# Editing a minibinder against a flavodoxin-like domain

The starting design was a 68-residue minibinder that laid helices 1 and 3 and its C-terminal tail against a bacterial flavodoxin-like domain-containing protein.

Target sequence: MLFTKKRKLQNPHILVAYFSRSGNTRRIAKAICRQTGGTLFEIQPRTPYPPSYEETVAKAREEIQRGYLPALKERAGGMKPYKTVFIGSPNWWGTLAPPAAAFLAEHGLAGRIVVPFCTYGGSGIEELCGTVARLCPQARVLSAFEAYGPKAKTGAVKRQTGKWLRRIGMIR

Starting binder: MNVDSLTPRERRFLLRVAYRAGKEGPSRAAREIIRLIEHSDHLDDAVFRRILRLAEQLLDETGDEWFN

The predicted pose of the binder on its target:
């Protein structure tokens, strides 16, 4: 006879907030939630990016150059229960996608731990992490995780995120 | 007519993405992106849109997406 006895892994003090256009950042966010027991929150701009890749890239460039922070469709609610906030974004033009930046600017994160994670197509994460630190000047920003976007295997993502989460002290 | 220029950050981003894609195998799209960026100090909207169309072709060739 086979049966599985599982404890429901829950941590009400962890929020995993992310923006994802193609689903790759979402995959990482879900892996973090499964391993930490955190609450998943998808960041969505009120006005979606156009379906065209070219138009999205050009709009994102303009928004980043202006420092424009789009209105968000929903708030995550009160931040009071969350001591740790994971913030996930694709790496756009070397930095956070504007919806992820808007989330950080709109939700007070002072005194909290902020943990960046991103997907990328071959660029470094130094400028993205600098943006997170600038938007969260009174938060403790931990070491970021980055994954090579669409080619990351599900098993590899799970293994890599687990190693990272242990390294930064978020799981055993 | 004024010509828009890529910032140093934007140039670094595009070159890193294109060089990464070019390492994975021969790609005309990646090579043309690199050529356009390295040989143009000033980009008008037409050249910039051409770079973005080449980036979309690169996605089709490799399954990579620089705006994931």
């Amino acid at each position: 006879m086979l049966f599985t006895k599982k404890r429901k892994l829950q941590n009400p003090h962890i929020l995993v907030a992310y923006f994802s256009r193609s689903g790759n950042t979402r995959r990482i966010a879900k892996a973090i939630c499964r391993q930490t027991g955190g609450t998943l929150f998808e960041i969505q701009p009120r006005t979606p990016y156009p379906p065209s890749y070219e138009e999205t890239v050009a709009k994102a460039r303009e928004e980043i150059q202006r420092g424009y922070l789009p209105a968000l469709k929903e708030r995550a609610g009160g931040m009071k229960p969350y001591k740790t906030v994971f913030i996930g974004s694709p790496n756009w033009w070397g930095t956070l996608a504007p919806p992820a930046a808007a989330f950080l600017a709109e939700h007070g994160l002072a005194g909290r731990i902020v943990v960046p994670f991103c997907t990328y197509g071959g660029s470094g994460i130094e400028e993205l992490c600098g943006t997170v630190a600038r938007l969260c000047p009174q938060a403790r920003v931990l070491s970021a995780f980055e994954a090579y976007g669409p080619k990351a295997k599900t098993g590899a993502v799970k293994r890599q995120t687990g190693k990272w989460l242990r390294r930064i002290g978020m799981i055993r | 007519m004024n010509v828009d220029s890529l910032t140093p950050r934007e140039r670094r981003f595009l070159l890193r993405v294109a060089y990464r894609a070019g390492k994975e195998g021969p790609s005309r799209a990646a090579r043309e992106i690199i050529r356009l960026i390295e040989h143009s100090d000033h980009l008008d909207d037409a050249v910039f849109r051409r770079i973005l169309r080449l980036a979309e072709q690169l996605l089709d060739e490799t399954g990579d997406e620089w705006f994931n």

Every structure and outcome described here was computed, and none was measured.

On binder helix 1, Glu10, Phe13 and Leu14 gathered around the target's Trp93, while Arg9 and Arg12 paired with target Glu127. Helix 3 rested on the target's Tyr53, Glu54, Val57 and Arg61. In the tail, Phe67 sat among target Tyr53, Val57, Trp92 and Trp93. Each variant was built on the best design so far, called the parent, and replaced it only if it ranked higher.

## Helix 1 and the tail

The variant carrying R20W and F67Y showed a predicted loss in affinity. It had no reliable docked position. In the parent, binder Arg20 lay against target Gly122 and Tyr148, and Phe67 occupied a largely aromatic site. A bulky indole at the former or an added hydroxyl at the latter may have fitted poorly.

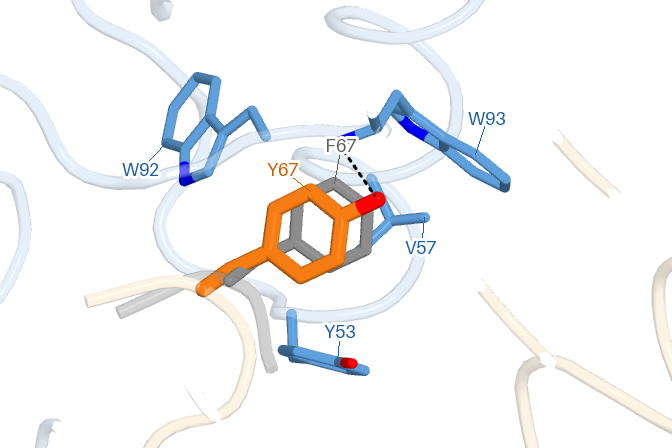
F67Y beside target Tyr53, Val57, Trp92 and Trp93, with the old side chain gray, the new one orange and target residues blue. Dashes in these pictures mark polar contacts in a single prediction; the discussion ignores those that don't recur across predictions.

When R9S, L14K, R20H and A55L were modeled together, the complex was destabilized. Its placement became uncertain. The edits removed the arginine that paired with target Glu127, put a charge where binder Leu14 had touched target Trp93, shortened residue 20 and enlarged residue 55 near target Tyr53. No single edit could be blamed.

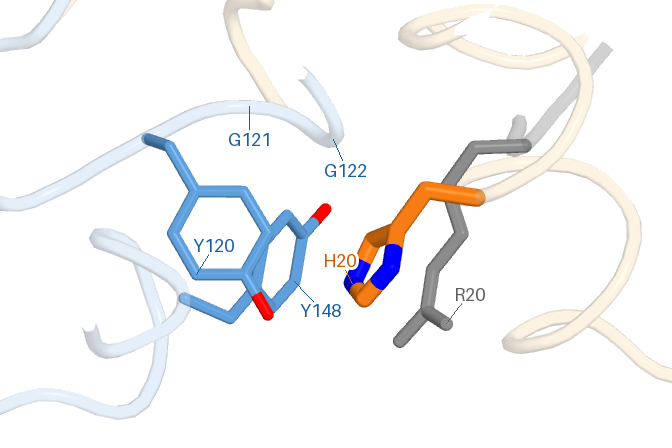
R20H with target Tyr120, Gly121, Gly122 and Tyr148.

Checked in silico, E10Y with F67Y looked like a downgrade. No convincing binding mode emerged. Binder Glu10 had formed a salt bridge with target Arg61 and a hydrogen bond with Gln65, and neutral tyrosine could not reproduce that charge pairing. F67Y again had a companion edit, so its own effect stayed unknown.

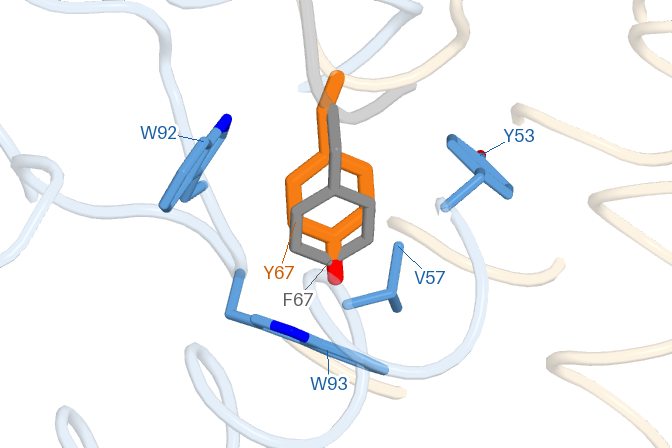
F67Y among target Tyr53, Val57, Trp92 and Trp93.

Relative to the parent, N68T left the predicted association about the same. The binder's terminal Asn68 had hydrogen-bonded to target Ser22 and Thr119 and touched Asn24 and Pro90. Threonine leaned on target Arg21 instead, while binder Glu65 picked up a hydrogen bond to Ser22, possibly offsetting the loss.

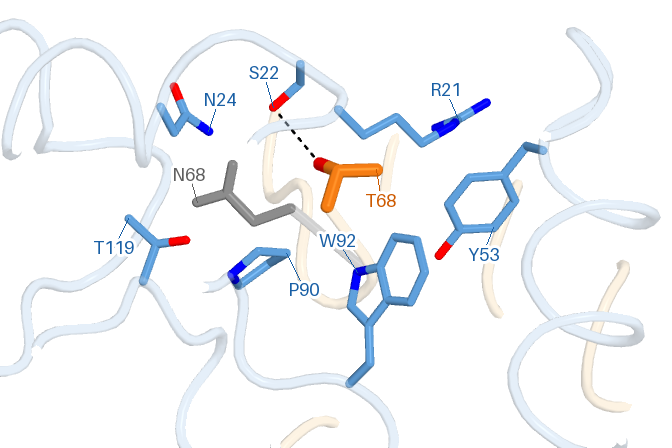
N68T with target Arg21, Ser22, Asn24, Pro90 and Thr119.

Scored against the target, T7M with F13M gave a loss in predicted affinity. The binder could not be placed with confidence. Its Thr7 had only grazed target Gln65, whereas Phe13 had nestled against Trp92, Trp93 and Ser123. Trading that flat ring for a flexible chain was the likelier cause, though the edits were not separated.

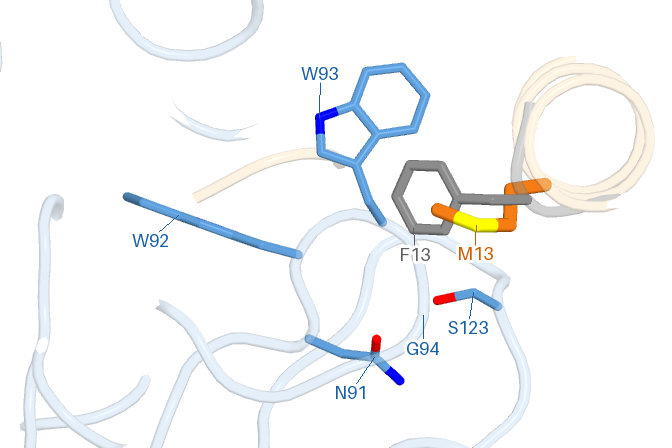
F13M beside target Trp92, Trp93, Gly94 and Ser123.

Modeling E56M with F67E destabilized the complex. The arrangement of the partners was left unresolved. Binder Glu56 had rested on target Tyr53, something methionine could plausibly do too. F67E, however, replaced a ring surrounded by hydrophobic groups with a carboxylate, which is costly to remove from water.

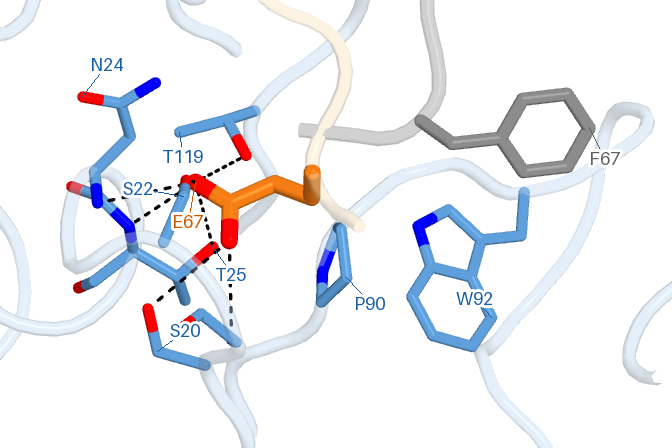
F67E with target Arg21, Ser22, Asn24, Pro90 and Trp92.

## Charged and polar contacts along the helices

The combination of R16D, V17S, E56R and N68Q looked like an upgrade in silico. Binder Arg56 kept the contact with target Tyr53 and added a salt bridge to Glu54, placing a positive charge where a negative one had been. Asp16 touched target Gly122 as well as Ser123, while Ser17, like the valine before it, made only glancing contact. Gln68 exchanged the asparagine's hydrogen bonds for a backbone one to target Trp92 and lay against Thr119, Tyr120 and Gly149.

Binder Glu65 also gained a hydrogen bond to target Ser22, and the backbone of Trp66 gained one to target Tyr53. All four edits entered the parent, sharing the credit.

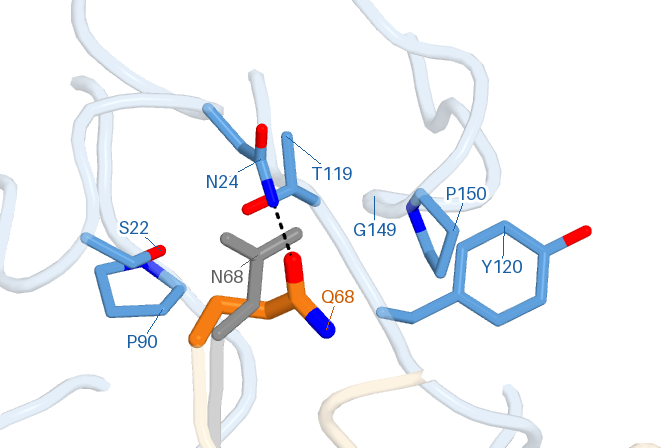
N68Q with target Ser22, Asn24, Thr119, Tyr120 and Gly149.

Together, F13L, S17A, L52K and E65M greatly weakened the predicted association. No trustworthy pose remained. Besides trimming binder Ser17, the set removed the ring against target Trp92 and Trp93, put a charge beside Val57, and deleted the acid that engaged Arg21 and Ser22. Several of these could have contributed.

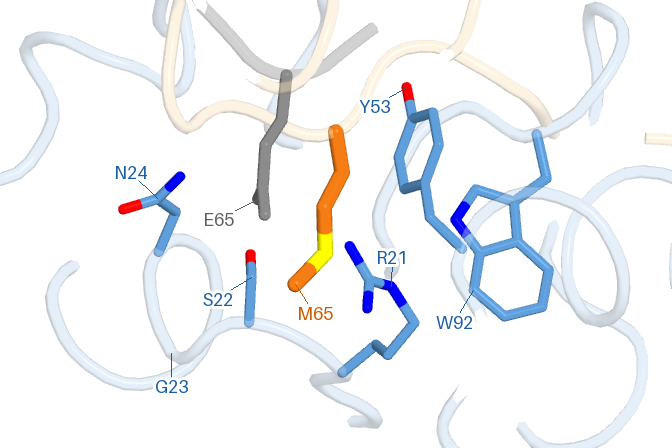
E65M, laid onto the earlier design's pose, with target Arg21, Ser22, Asn24 and Tyr53.

Variant E10R showed a large loss in computed affinity. This edit alone left the docking uncertain. It replaced the acidic partner of target Arg61 with another positive charge, probably turning attraction into repulsion and disturbing the neighboring contacts with Gln65 and Trp93.

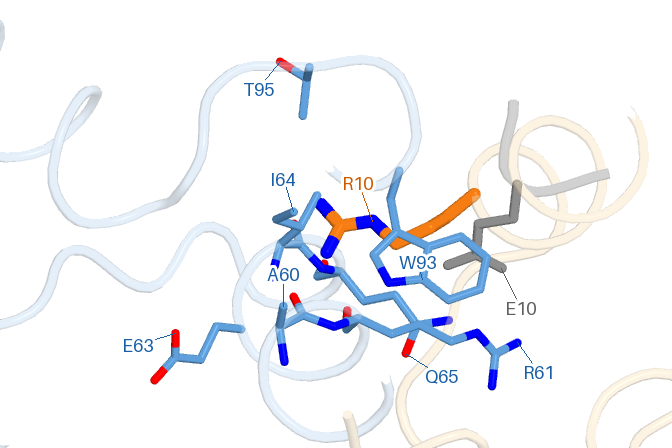
E10R, laid onto the earlier design's pose, with target Arg61, Ile64, Gln65 and Trp93.

## The loops at either end

When S5R was modeled, the complex was essentially unaffected. The backbone of binder Ser5 had hydrogen-bonded to target Arg61, which the new arginine merely brushed. A salt bridge between binder Glu24 and target Lys151 also disappeared, suggesting that neither contact was decisive.

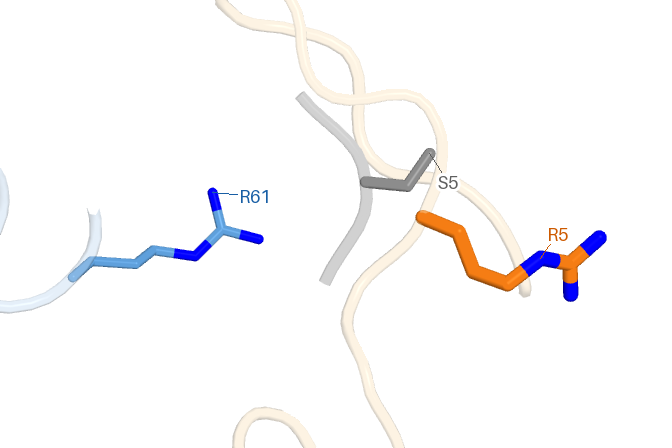
S5R beside target Arg61.

In silico, E65D looked like an improvement. The shorter acid kept the salt bridge to target Arg21 but hydrogen-bonded to Tyr53 in place of Ser22. Aspartate has fewer rotatable bonds and may have held the tail more economically, although binder Asp64 lost contact with target Pro150 and Gln68 lost its backbone bond to target Trp92. E65D was carried forward.

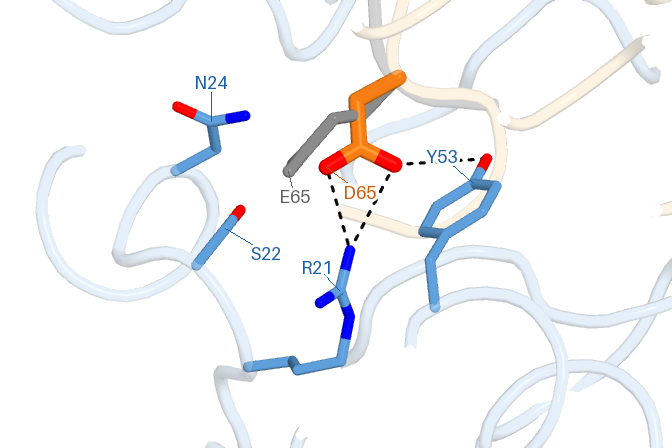
E65D with target Arg21, Ser22, Asn24 and Tyr53.

Compared with the parent, S5N did not appreciably alter the predicted association. Asparagine retained the hydrogen bond to target Arg61, which came from the binder's backbone and so needed no particular side chain. Serine stayed.

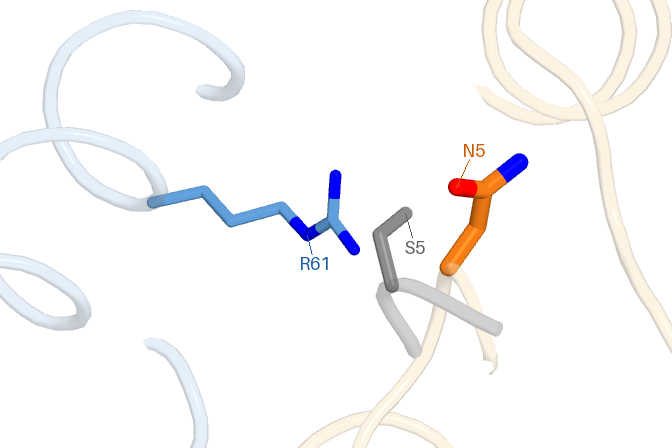
S5N beside target Arg61.

The variant pairing A55L and W66L gave a predicted gain in affinity. Binder Leu66 preserved the backbone hydrogen bond to target Tyr53 and added contact with Gly121, where a smaller side chain may have fitted more closely. Leu55 only skimmed target Tyr53 and Val57. Binder Gln68 gained a backbone-to-backbone bond with target Arg21, while Arg9 lost its salt bridge to target Glu127. Both edits were kept, their separate effects unknown.

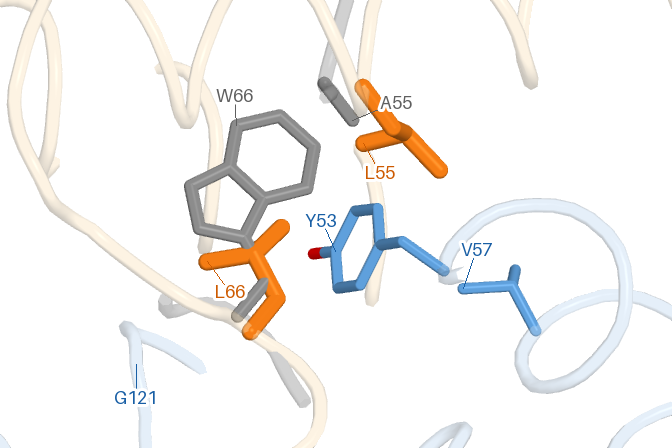
W66L and A55L with target Tyr53, Val57 and Gly121.

## Around the target's Trp93 and Tyr53

With R9M, the modeled complex was about as stable as before. Binder Arg9 had touched target Trp93, Gly94 and Glu127 and hydrogen-bonded to the Trp93 backbone. Methionine kept only the Gly94 and Glu127 contacts, suggesting that a long side chain sufficed here without a charge. The parent kept arginine.

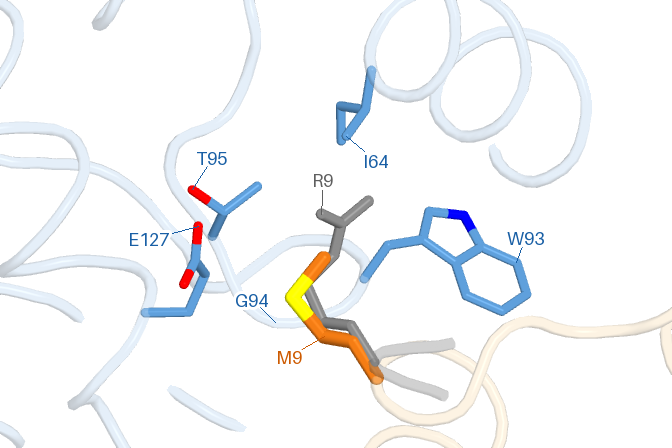
R9M with target Trp93, Gly94, Thr95 and Glu127.

Checked computationally, L59R looked like an upgrade. Both side chains lay against target Tyr53, and arginine can offer an aromatic ring a cation as well as an aliphatic stem. Elsewhere, binder Glu24 regained its salt bridge to target Lys151, and Gln68 shifted toward target Asn24, away from Ser22 and Gly149. These contacts did not clearly explain the gain. L59R joined the parent.

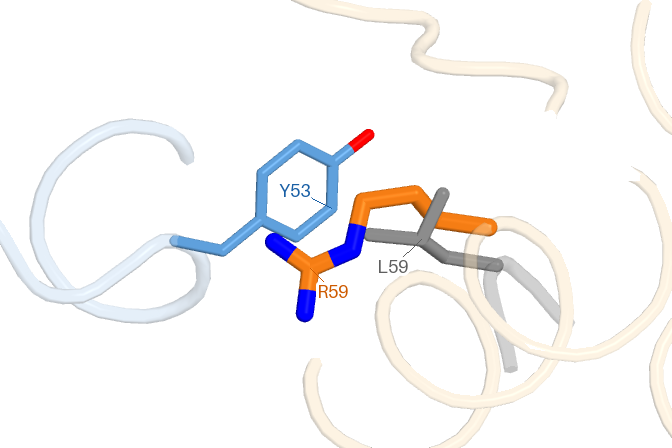
L59R beside target Tyr53.

Relative to the parent, F13H sharply weakened the predicted association. Histidine still touched target Trp93 and hydrogen-bonded to the Gly94 backbone, but it lacked phenylalanine's contacts with Trp92 and Ser123. Binder Arg9 also slipped off target Trp93 and Gly94, re-forming its salt bridge to Glu127. The new polar contacts apparently could not replace a larger, nonpolar ring.

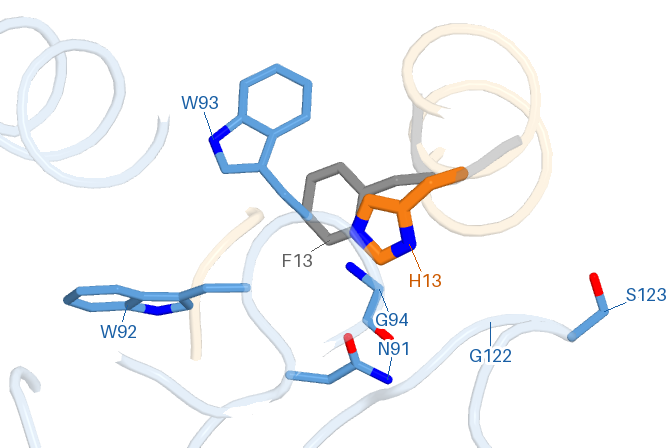
F13H with target Trp92, Trp93, Gly94 and Ser123.

## The rim and the center

Variant I37V with D64I scored as a gain in predicted affinity. Binder residue 37, on helix 2, made no lasting target contact in either form. Asp64 had hydrogen-bonded to target Tyr148 and touched Pro150; isoleucine kept just the proline contact, which plausibly suited a nonpolar side chain. Binder Gln68 gained a hydrogen bond to target Asn24, though Arg59 came near the like-charged target Arg21. Both edits were carried forward, and neither could claim the gain alone.

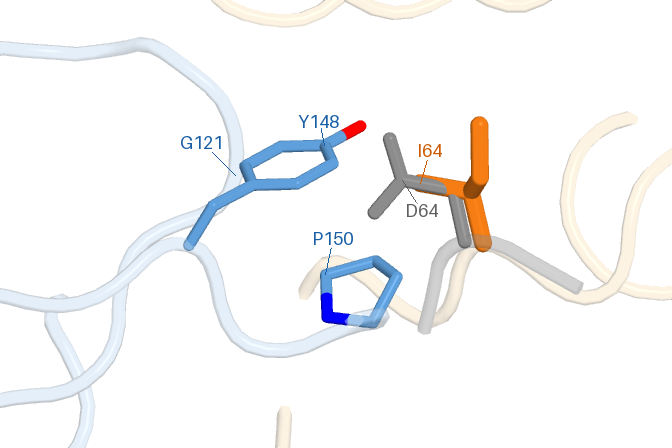
D64I with target Gly121, Tyr148 and Pro150.

When E10R, F13I, R20N and E24A were modeled, the complex was strongly destabilized. Binder Arg10 gave up target Arg61 and Gln65 for a salt bridge to Glu127 and a bond to the Trp93 backbone, while Arg9 lost its hold on that tryptophan. Of phenylalanine's partners, Ile13 retained only Trp93. Asn20 kept only target Tyr148, and Ala24 lost both Tyr148 and Lys151. New hydrogen bonds from binder Asp16 and Ser17 to the target's Gly121–Ser123 loop evidently did not compensate.

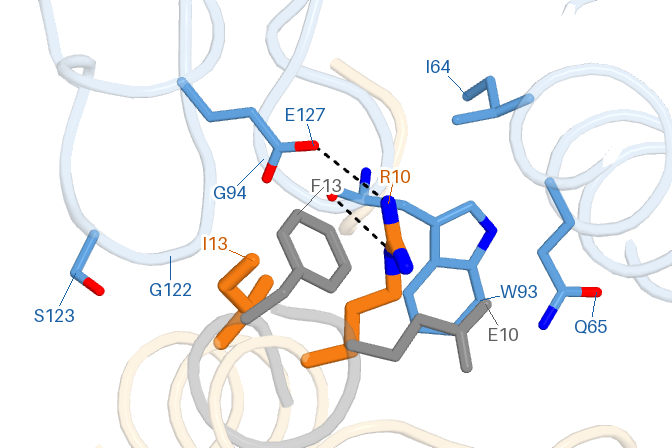
F13I and E10R with target Gln65, Trp93, Gly94, Ser123 and Glu127.

In silico, D4A with H39S looked like a wash. Binder Asp4 had formed a salt bridge with target Arg61, whereas alanine hydrogen-bonded to it through the backbone. Residue 39 had no persistent target contact either way. Neither edit was kept.

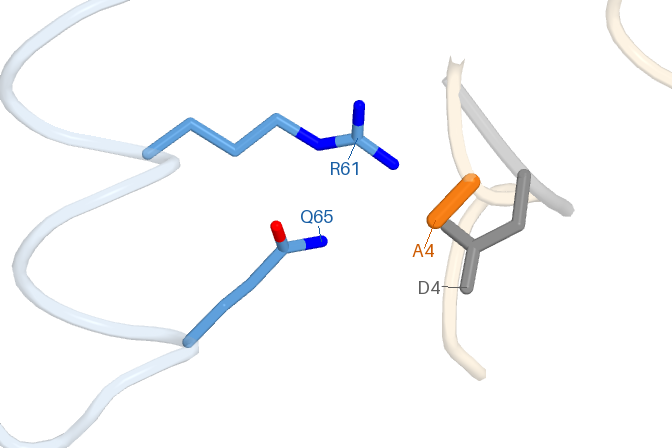
D4A with target Arg61 and Gln65.

## The assembled interface

The best design overall carried R16D, V17S, I37V, A55L, E56R, L59R, D64I, E65D, W66L and N68Q. Its predicted binding ranked far above that of the start, and its interface was modeled with confidence.

Final binder: MNVDSLTPRERRFLLDSAYRAGKEGPSRAAREIIRLVEHSDHLDDAVFRRILRLLRQLRDETGIDLFQ

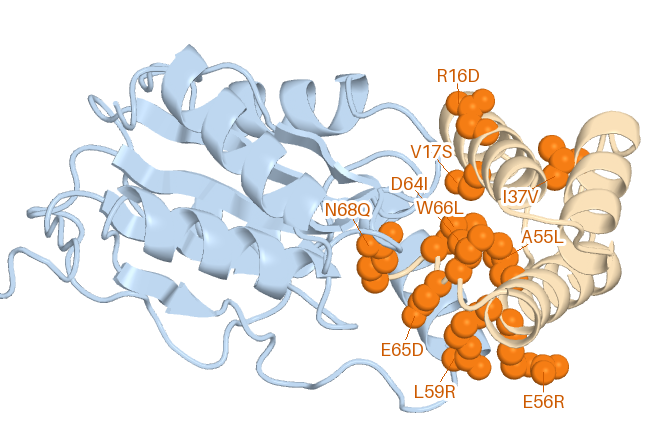
The final complex, with the target pale blue, the binder pale orange and side chains that differ from the start as orange spheres.

## What this target wants

The predictions favored a hydrophobic center around the target's Trp92 and Trp93, supplied by binder Phe13, Leu14, Phe48 and Phe67, with Leu52 against target Val57. Beside it, they favored glutamate at binder position 10, facing target Arg61 and Gln65. Single edits gave the clearest warnings: avoid a positive charge at 10 and a smaller, polar ring at 13. Every variant that replaced Phe67 or Arg20 also ranked lower, though always with other edits present.

The predicted gains came mostly from variants that reshaped helix 3 and the tail. Aspartate at binder position 65, engaging target Arg21 and Tyr53, and arginine at 59, against Tyr53, each helped alone. Arginine at 56 opposite target Glu54, aliphatic side chains at 64 and 66 against target Pro150 and Gly121, and glutamine at 68 near target Asn24 and Thr119 were favored only as parts of combinations.

Binder positions 4, 5, 9 and 39 tolerated some substitutions with little predicted effect. Overall, the models favored preserving the aromatic center and its neighboring acid while adjusting charge and side-chain length around the edge.